Side-chain replacements in a minibinder against an NTF2 family protein

The target is a nuclear transport factor 2 (NTF2) family protein from Alcaligenaceae, or possibly one domain of it: MMTTTSHFDCLEVVYGFFDALDTNAHDRALALFAEDGVWERQGKALEGHAAIKAALDARSPQRRTFHAILNPVVSLRGENQATVRFYLMAYEAHLDQDTPQPLAPIGIRRCEDRLVHDGQAWRIARKSSQAHLPAGR

The starting binder has 65 residues: GIELNEEDRRQIALLVRHYERSLERIDEYGPSPAADEISDLLRGEVVYQIRRVLRRAAERQAARA

The binder's two helices lie across a mixed surface. The target's helices present Phe8, Tyr15 and the acidic Asp19 and Asp22, while its strands and loops present Arg64, Phe66, Leu70, Asn71, Pro72, Met89, Tyr91 and Leu103. All structures and binding outcomes here are computed, and none has been measured. Each mutant is made from, and compared with, the best design so far. Residues belong to the binder unless assigned to the target.

1. Leu42Thr changes a helix 2 residue that packs against target Phe66. The replacement makes for a worse predicted binder. Threonine only grazes the ring, and Glu45 loses its packing on target Leu70. A short, polar side chain probably fills this hydrophobic space poorly.

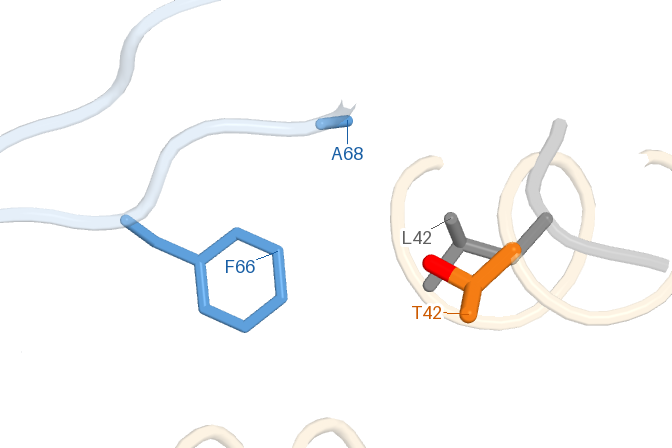
Leu42Thr beside target Phe66 and Ala68, with the old side chain gray, the new one orange and target residues blue. In every panel, a dashed line is a polar contact in that particular model; the text goes by what most predictions agree on, which may be fewer bonds.

2. Ile26Phe alters a helix 1 residue that also rests on target Phe66. Predicted affinity turns out much lower, and the binder has no reliable placement. Both side chains are hydrophobic, so the likely difficulty is fitting a large, rigid ring into the space isoleucine occupies.

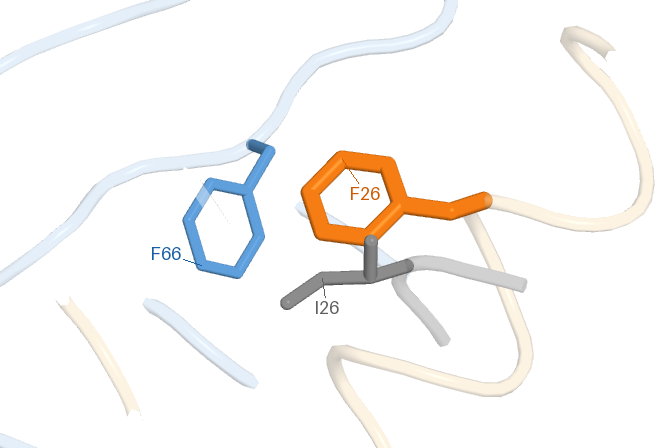
Ile26Phe beside target Phe66.

3. Ala34Ser and Glu45Val both fall in helix 2. Ala34 touches target Tyr91 and Leu103, while Glu45 lies against target Leu70 and hydrogen-bonds to the backbone of target Asn71. The binder is now expected to bind far less readily, with no dependable docking arrangement. Valine cannot make that side-chain hydrogen bond, and serine brings a hydroxyl to a nonpolar contact. Either could be responsible.

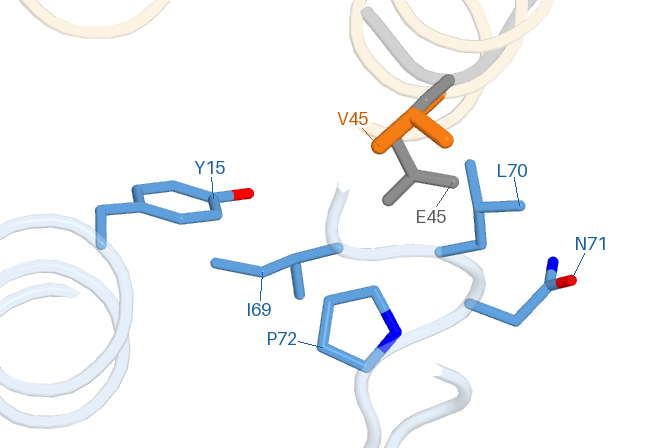
Glu45Val, laid onto the earlier design's pose, near target Leu70, Asn71 and Pro72.

4. Leu41Pro replaces a helix 2 side chain lying on target Leu70 and Met89. This sequence is predicted to bind much more loosely, and its position on the target is uncertain. Proline lacks a backbone amide hydrogen, so it probably distorts the helix as well as removing leucine's packing.

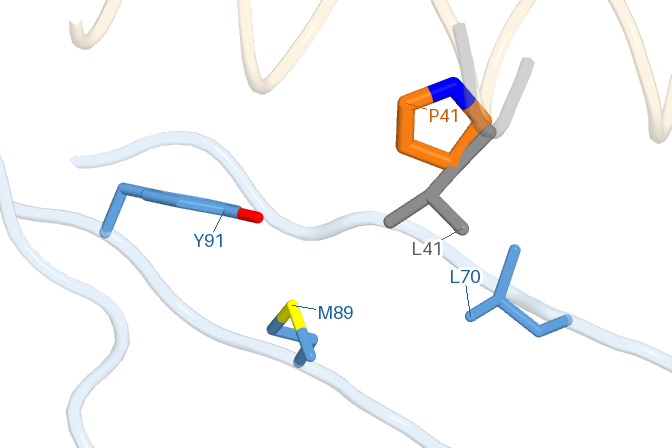
Leu41Pro near target Leu70, Met89 and Tyr91.

5. Ala35Leu changes a residue with no consistent target contact, and Leu42Lys changes one that leans on target Phe66. The mutant is expected to show far weaker binding, and no convincing complex emerges. Burying a charge beside Phe66 is a plausible cause, in keeping with the loss seen with threonine, although Leu35 may contribute.

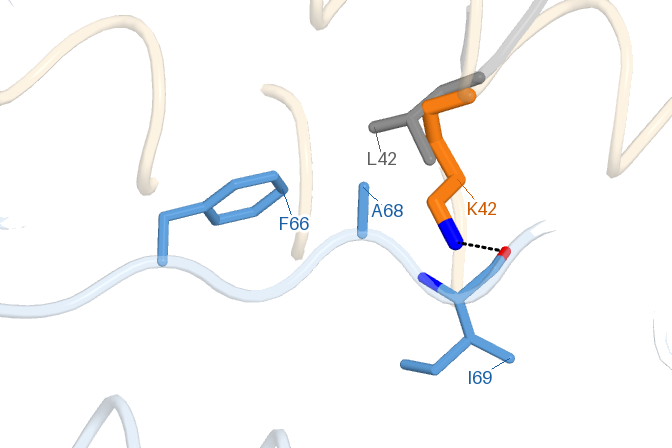
Leu42Lys near target Phe66, Ala68 and Ile69.

6. Arg21Lys and Arg25Lys lie in helix 1. Arg21 brushes target Asp19, while Arg25 forms salt bridges with target Asp19 and Asp22 and packs on target Phe66. The pair makes for a worse binder in the prediction. Yet Lys21 gains a salt bridge to Asp19, and Lys25 keeps the old interactions and adds packing on target Asp22 and Thr23. These contacts do not explain the loss.

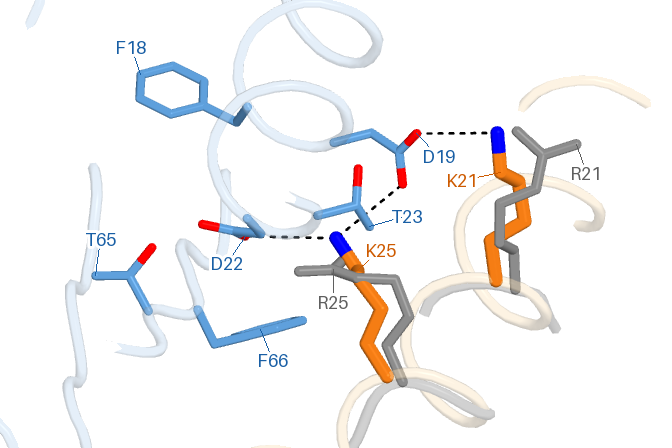
Arg21Lys and Arg25Lys near target Asp19, Asp22, Thr23 and Phe66.

7. Ile38Lys and Val53Ala are in helix 2, where Ile38 sits against target Phe66 and Tyr91 and Val53 has no lasting target contact. Computed affinity turns out far lower, with no trustworthy binding geometry. Lysine is probably costly to bury against these aromatic rings, but the effect of shortening Val53 cannot be separated from it.

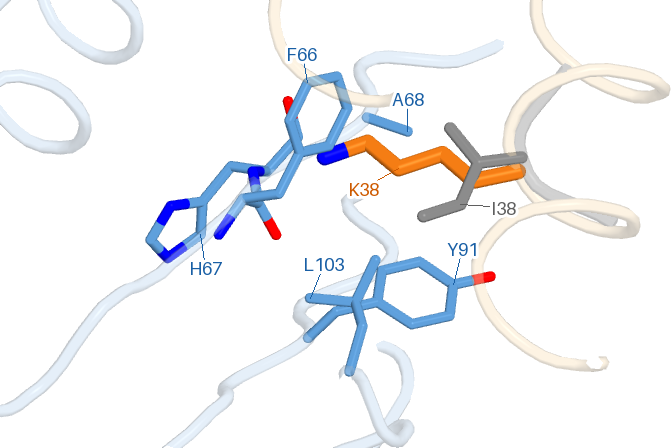
Ile38Lys, laid onto the earlier design's pose, near target Phe66, Tyr91 and Leu103.

8. Arg25Lys is combined with Tyr48Phe in helix 2. Arg25 engages target Asp19, Asp22 and Phe66, whereas Tyr48 has no stable contact. The binder is now predicted to bind more readily, and both replacements are carried forward. Lys25 retains the salt bridges and packing, and Phe48 meets target Asn71. Leu14 reaches target Tyr15 and Ser22 reaches target Phe66, while Gln11 loses its packing on target Phe8. The Leu14 and Ser22 contacts also appear in mutant 6, so they cannot alone explain the gain, and neither replacement can be given sole credit.

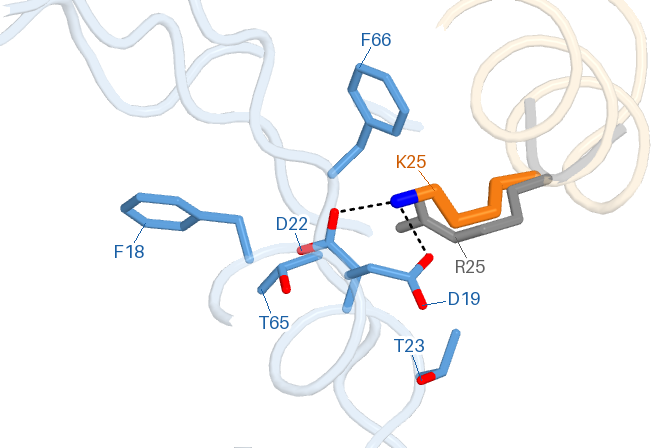
Arg25Lys near target Asp19, Asp22 and Phe66.

9. Gly44Asp changes a helix 2 residue without a regular target contact, and Phe48Leu changes the ring lying on target Asn71. The sequence is modelled as binding about as tightly as before and is not kept. Neither new side chain holds a contact, and Arg52 loses a hydrogen bond to the backbone of target Pro72. The ring at 48 appears dispensable, unless Asp44 compensates.

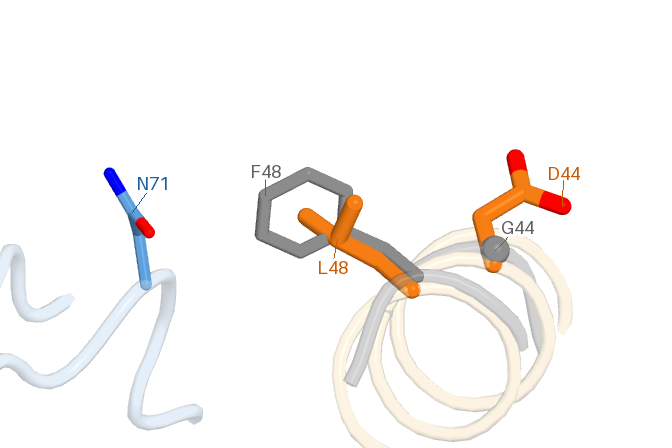
Gly44Asp and Phe48Leu, shown with target Asn71.

10. Glu7Lys and Glu45Lys each reverse a charge. Glu7, in helix 1, lightly touches target Thr4 and His7, while Glu45 contacts target Leu70 and the Asn71 backbone. Much weaker binding is expected, and the complex cannot be placed with confidence. Lysine cannot accept a hydrogen bond as glutamate does, which may matter at 45, though Lys7 could share the blame.

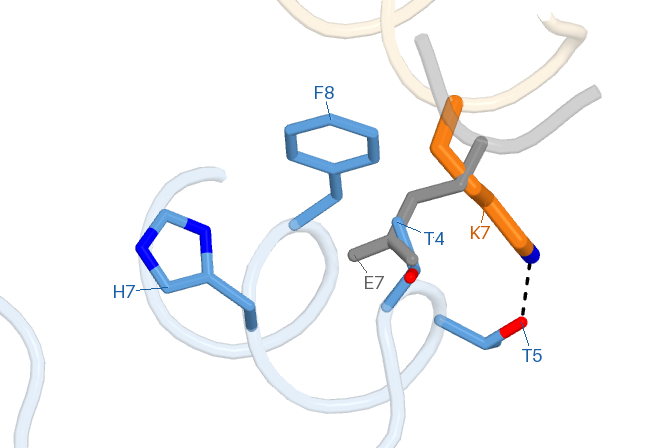
Glu7Lys near target Thr4, Thr5, His7 and Phe8.

11. Tyr29Phe removes a hydroxyl from helix 1. The tyrosine packs against target Arg64, Ala93 and Leu103 and hydrogen-bonds to the backbone of target Thr65. The replacement makes for a better predicted binder and is kept. Phenylalanine gives up the hydrogen bond, preserves the packing and also reaches target Phe66. The bond may not have repaid the cost of stripping water from the hydroxyl.

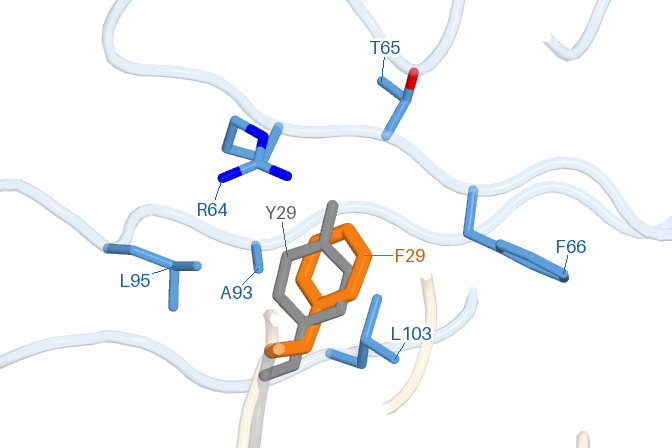
Tyr29Phe among target Arg64, Thr65, Phe66, Ala93 and Leu103.

12. Gln11Leu changes a helix 1 residue that now only skims target Phe8 and Leu11. Predicted affinity turns out higher, and this mutant becomes the best design so far. The new leucine packs against target His7. Elsewhere, Leu15 meets target Tyr15, Phe48 rests on target Asn71 again, and Gln49 touches target Pro72. A nonpolar side chain that favors helices may seat the whole binder more snugly.

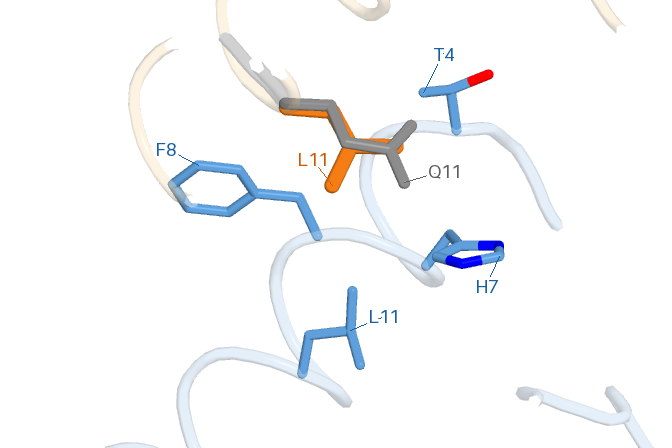
Gln11Leu near target Thr4, His7, Phe8 and Leu11.

13. Leu41Asn and Ala57Ser put polar groups into helix 2. Leu41 covers target Leu70 and Met89, while Ala57 makes no steady contact. The binder is now expected to bind less readily. Asn41 leaves Leu70 and scarcely reaches Met89, and Ser57 finds no partner. Although Glu37 gains a hydrogen bond to target Tyr91, lost hydrophobic packing is the likeliest explanation, with Ser57 untested alone.

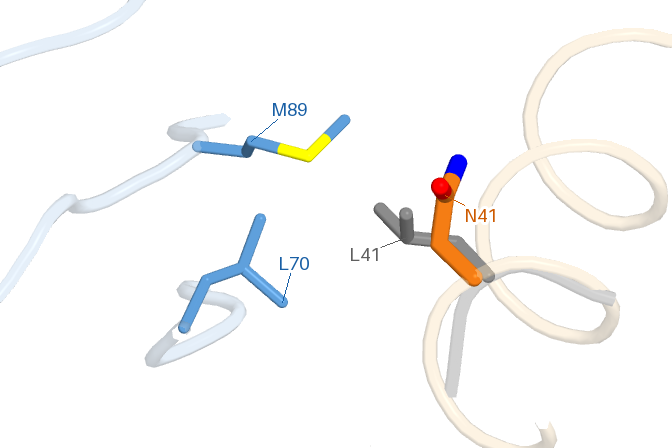
Leu41Asn near target Leu70 and Met89.

14. Glu45Asp shortens the side chain that contacts target Leu70 and the Asn71 backbone. The sequence is predicted to bind with roughly unchanged tightness, so glutamate stays. Aspartate preserves both interactions. Gln49 gains a hydrogen bond to target Tyr15, while Arg21, Lys25 and Leu41 each lose some packing. Together with the valine and lysine mutants, this suggests that the carboxylate matters more than its reach.

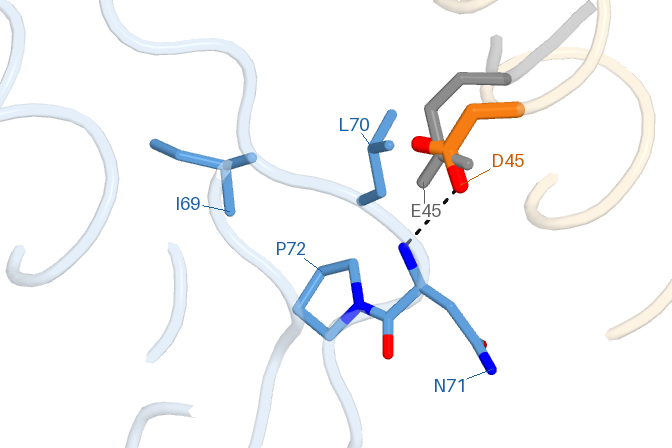
Glu45Asp near target Ile69, Leu70, Asn71 and Pro72.

15. Ile38Glu and Arg56Glu add acids to helix 2. Ile38 packs on target Phe66 and Tyr91, and Arg56 just reaches target His7. The mutant is expected to bind far more weakly, and no credible pose is found. As with lysine, a charge at 38 probably suits the aromatic surface badly, though both mutants carry a second replacement.

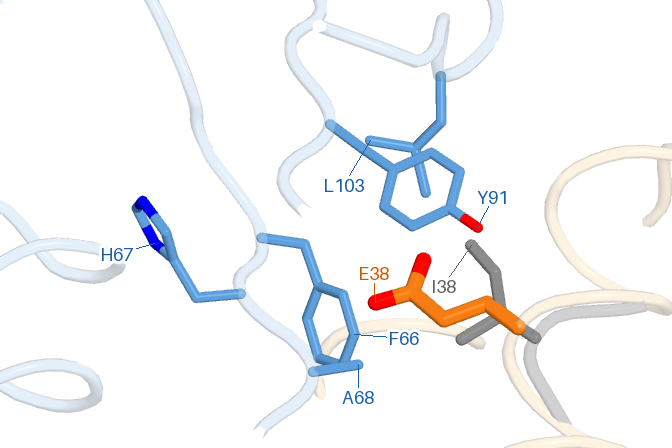
Ile38Glu, laid onto the earlier design's pose, near target Phe66, Tyr91 and Leu103.

16. Leu14Phe changes a helix 1 residue nestled against target Phe8, Glu12 and Tyr15, and Gln49Glu changes one touching target Pro72. Together they make for a much worse predicted binder. Phe14 loses Phe8, while Glu49 stays on Pro72. Packing by Leu15, Lys25 and Phe48 also diminishes, despite a new salt bridge from Arg10 to target Asp9 and a hydrogen bond from Glu37 to target Tyr91. The larger ring may shift the binder, but the added charge could also matter.

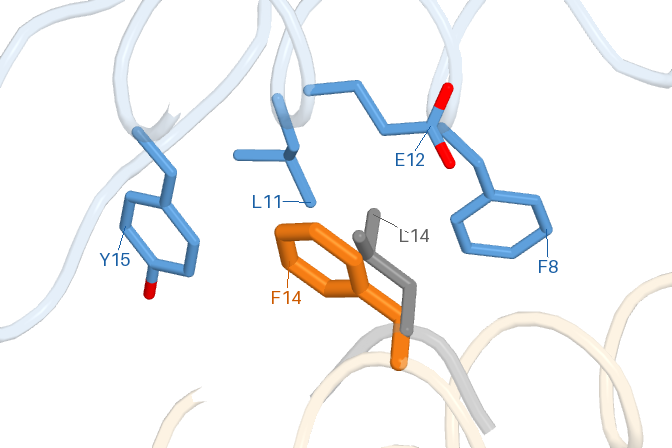
Leu14Phe among target Phe8, Leu11, Glu12 and Tyr15.

17. Glu45Asp is paired with Arg52Gln in helix 2. Glu45 contacts target Leu70 and Asn71, while Arg52 hydrogen-bonds to target Asn71 and the backbone of target Pro72. Computed affinity turns out lower. Asp45 keeps its interactions, but Gln52 makes no lasting contact and Phe48 slips off Asn71. Since Glu45Asp alone changes little, the loss probably comes from removing arginine's long reach and hydrogen bonds.

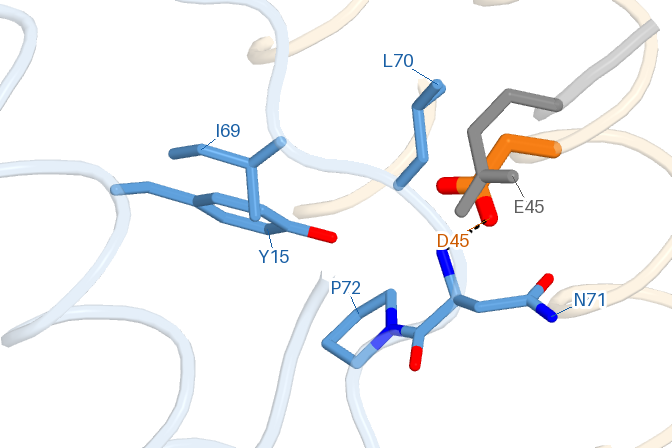
Glu45Asp near target Tyr15, Leu70, Asn71 and Pro72.

The best design overall is mutant 12, which carries Gln11Leu, Arg25Lys, Tyr29Phe and Tyr48Phe. It has a confidently modelled interface and is predicted to bind far better than the starting design.

Its sequence is: GIELNEEDRRLIALLVRHYERSLEKIDEFGPSPAADEISDLLRGEVVFQIRRVLRRAAERQAARA

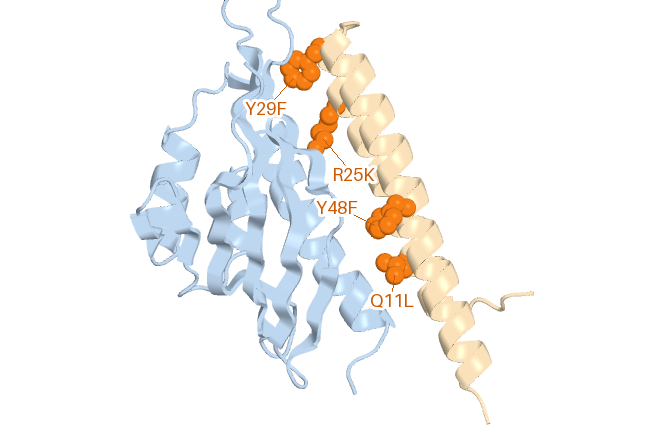
The whole final complex, with the target pale blue, the binder pale orange and side chains that differ from the start as orange spheres.

Against this target, the predictions favor a closely fitted hydrophobic center. Ile26, Ile38 and Leu42 surround target Phe66, Phe29 packs by target Arg64, Ala93 and Leu103, and Leu41 covers target Leu70 and Met89. Leucines at 11 and 14 extend the packing along the target's helices. Around this center, the favored designs keep a basic residue at 25 for target Asp19 and Asp22, either acid at 45 for the backbone of target Asn71, and arginine at 52 for target Asn71 and Pro72. Positions 44 and 48 appear more tolerant.

The predictions disfavor polar or charged side chains at 38, 41 and 42, proline at 41, and an aromatic ring at 26 or possibly 14. Several of these warnings rest on paired replacements and remain inferences.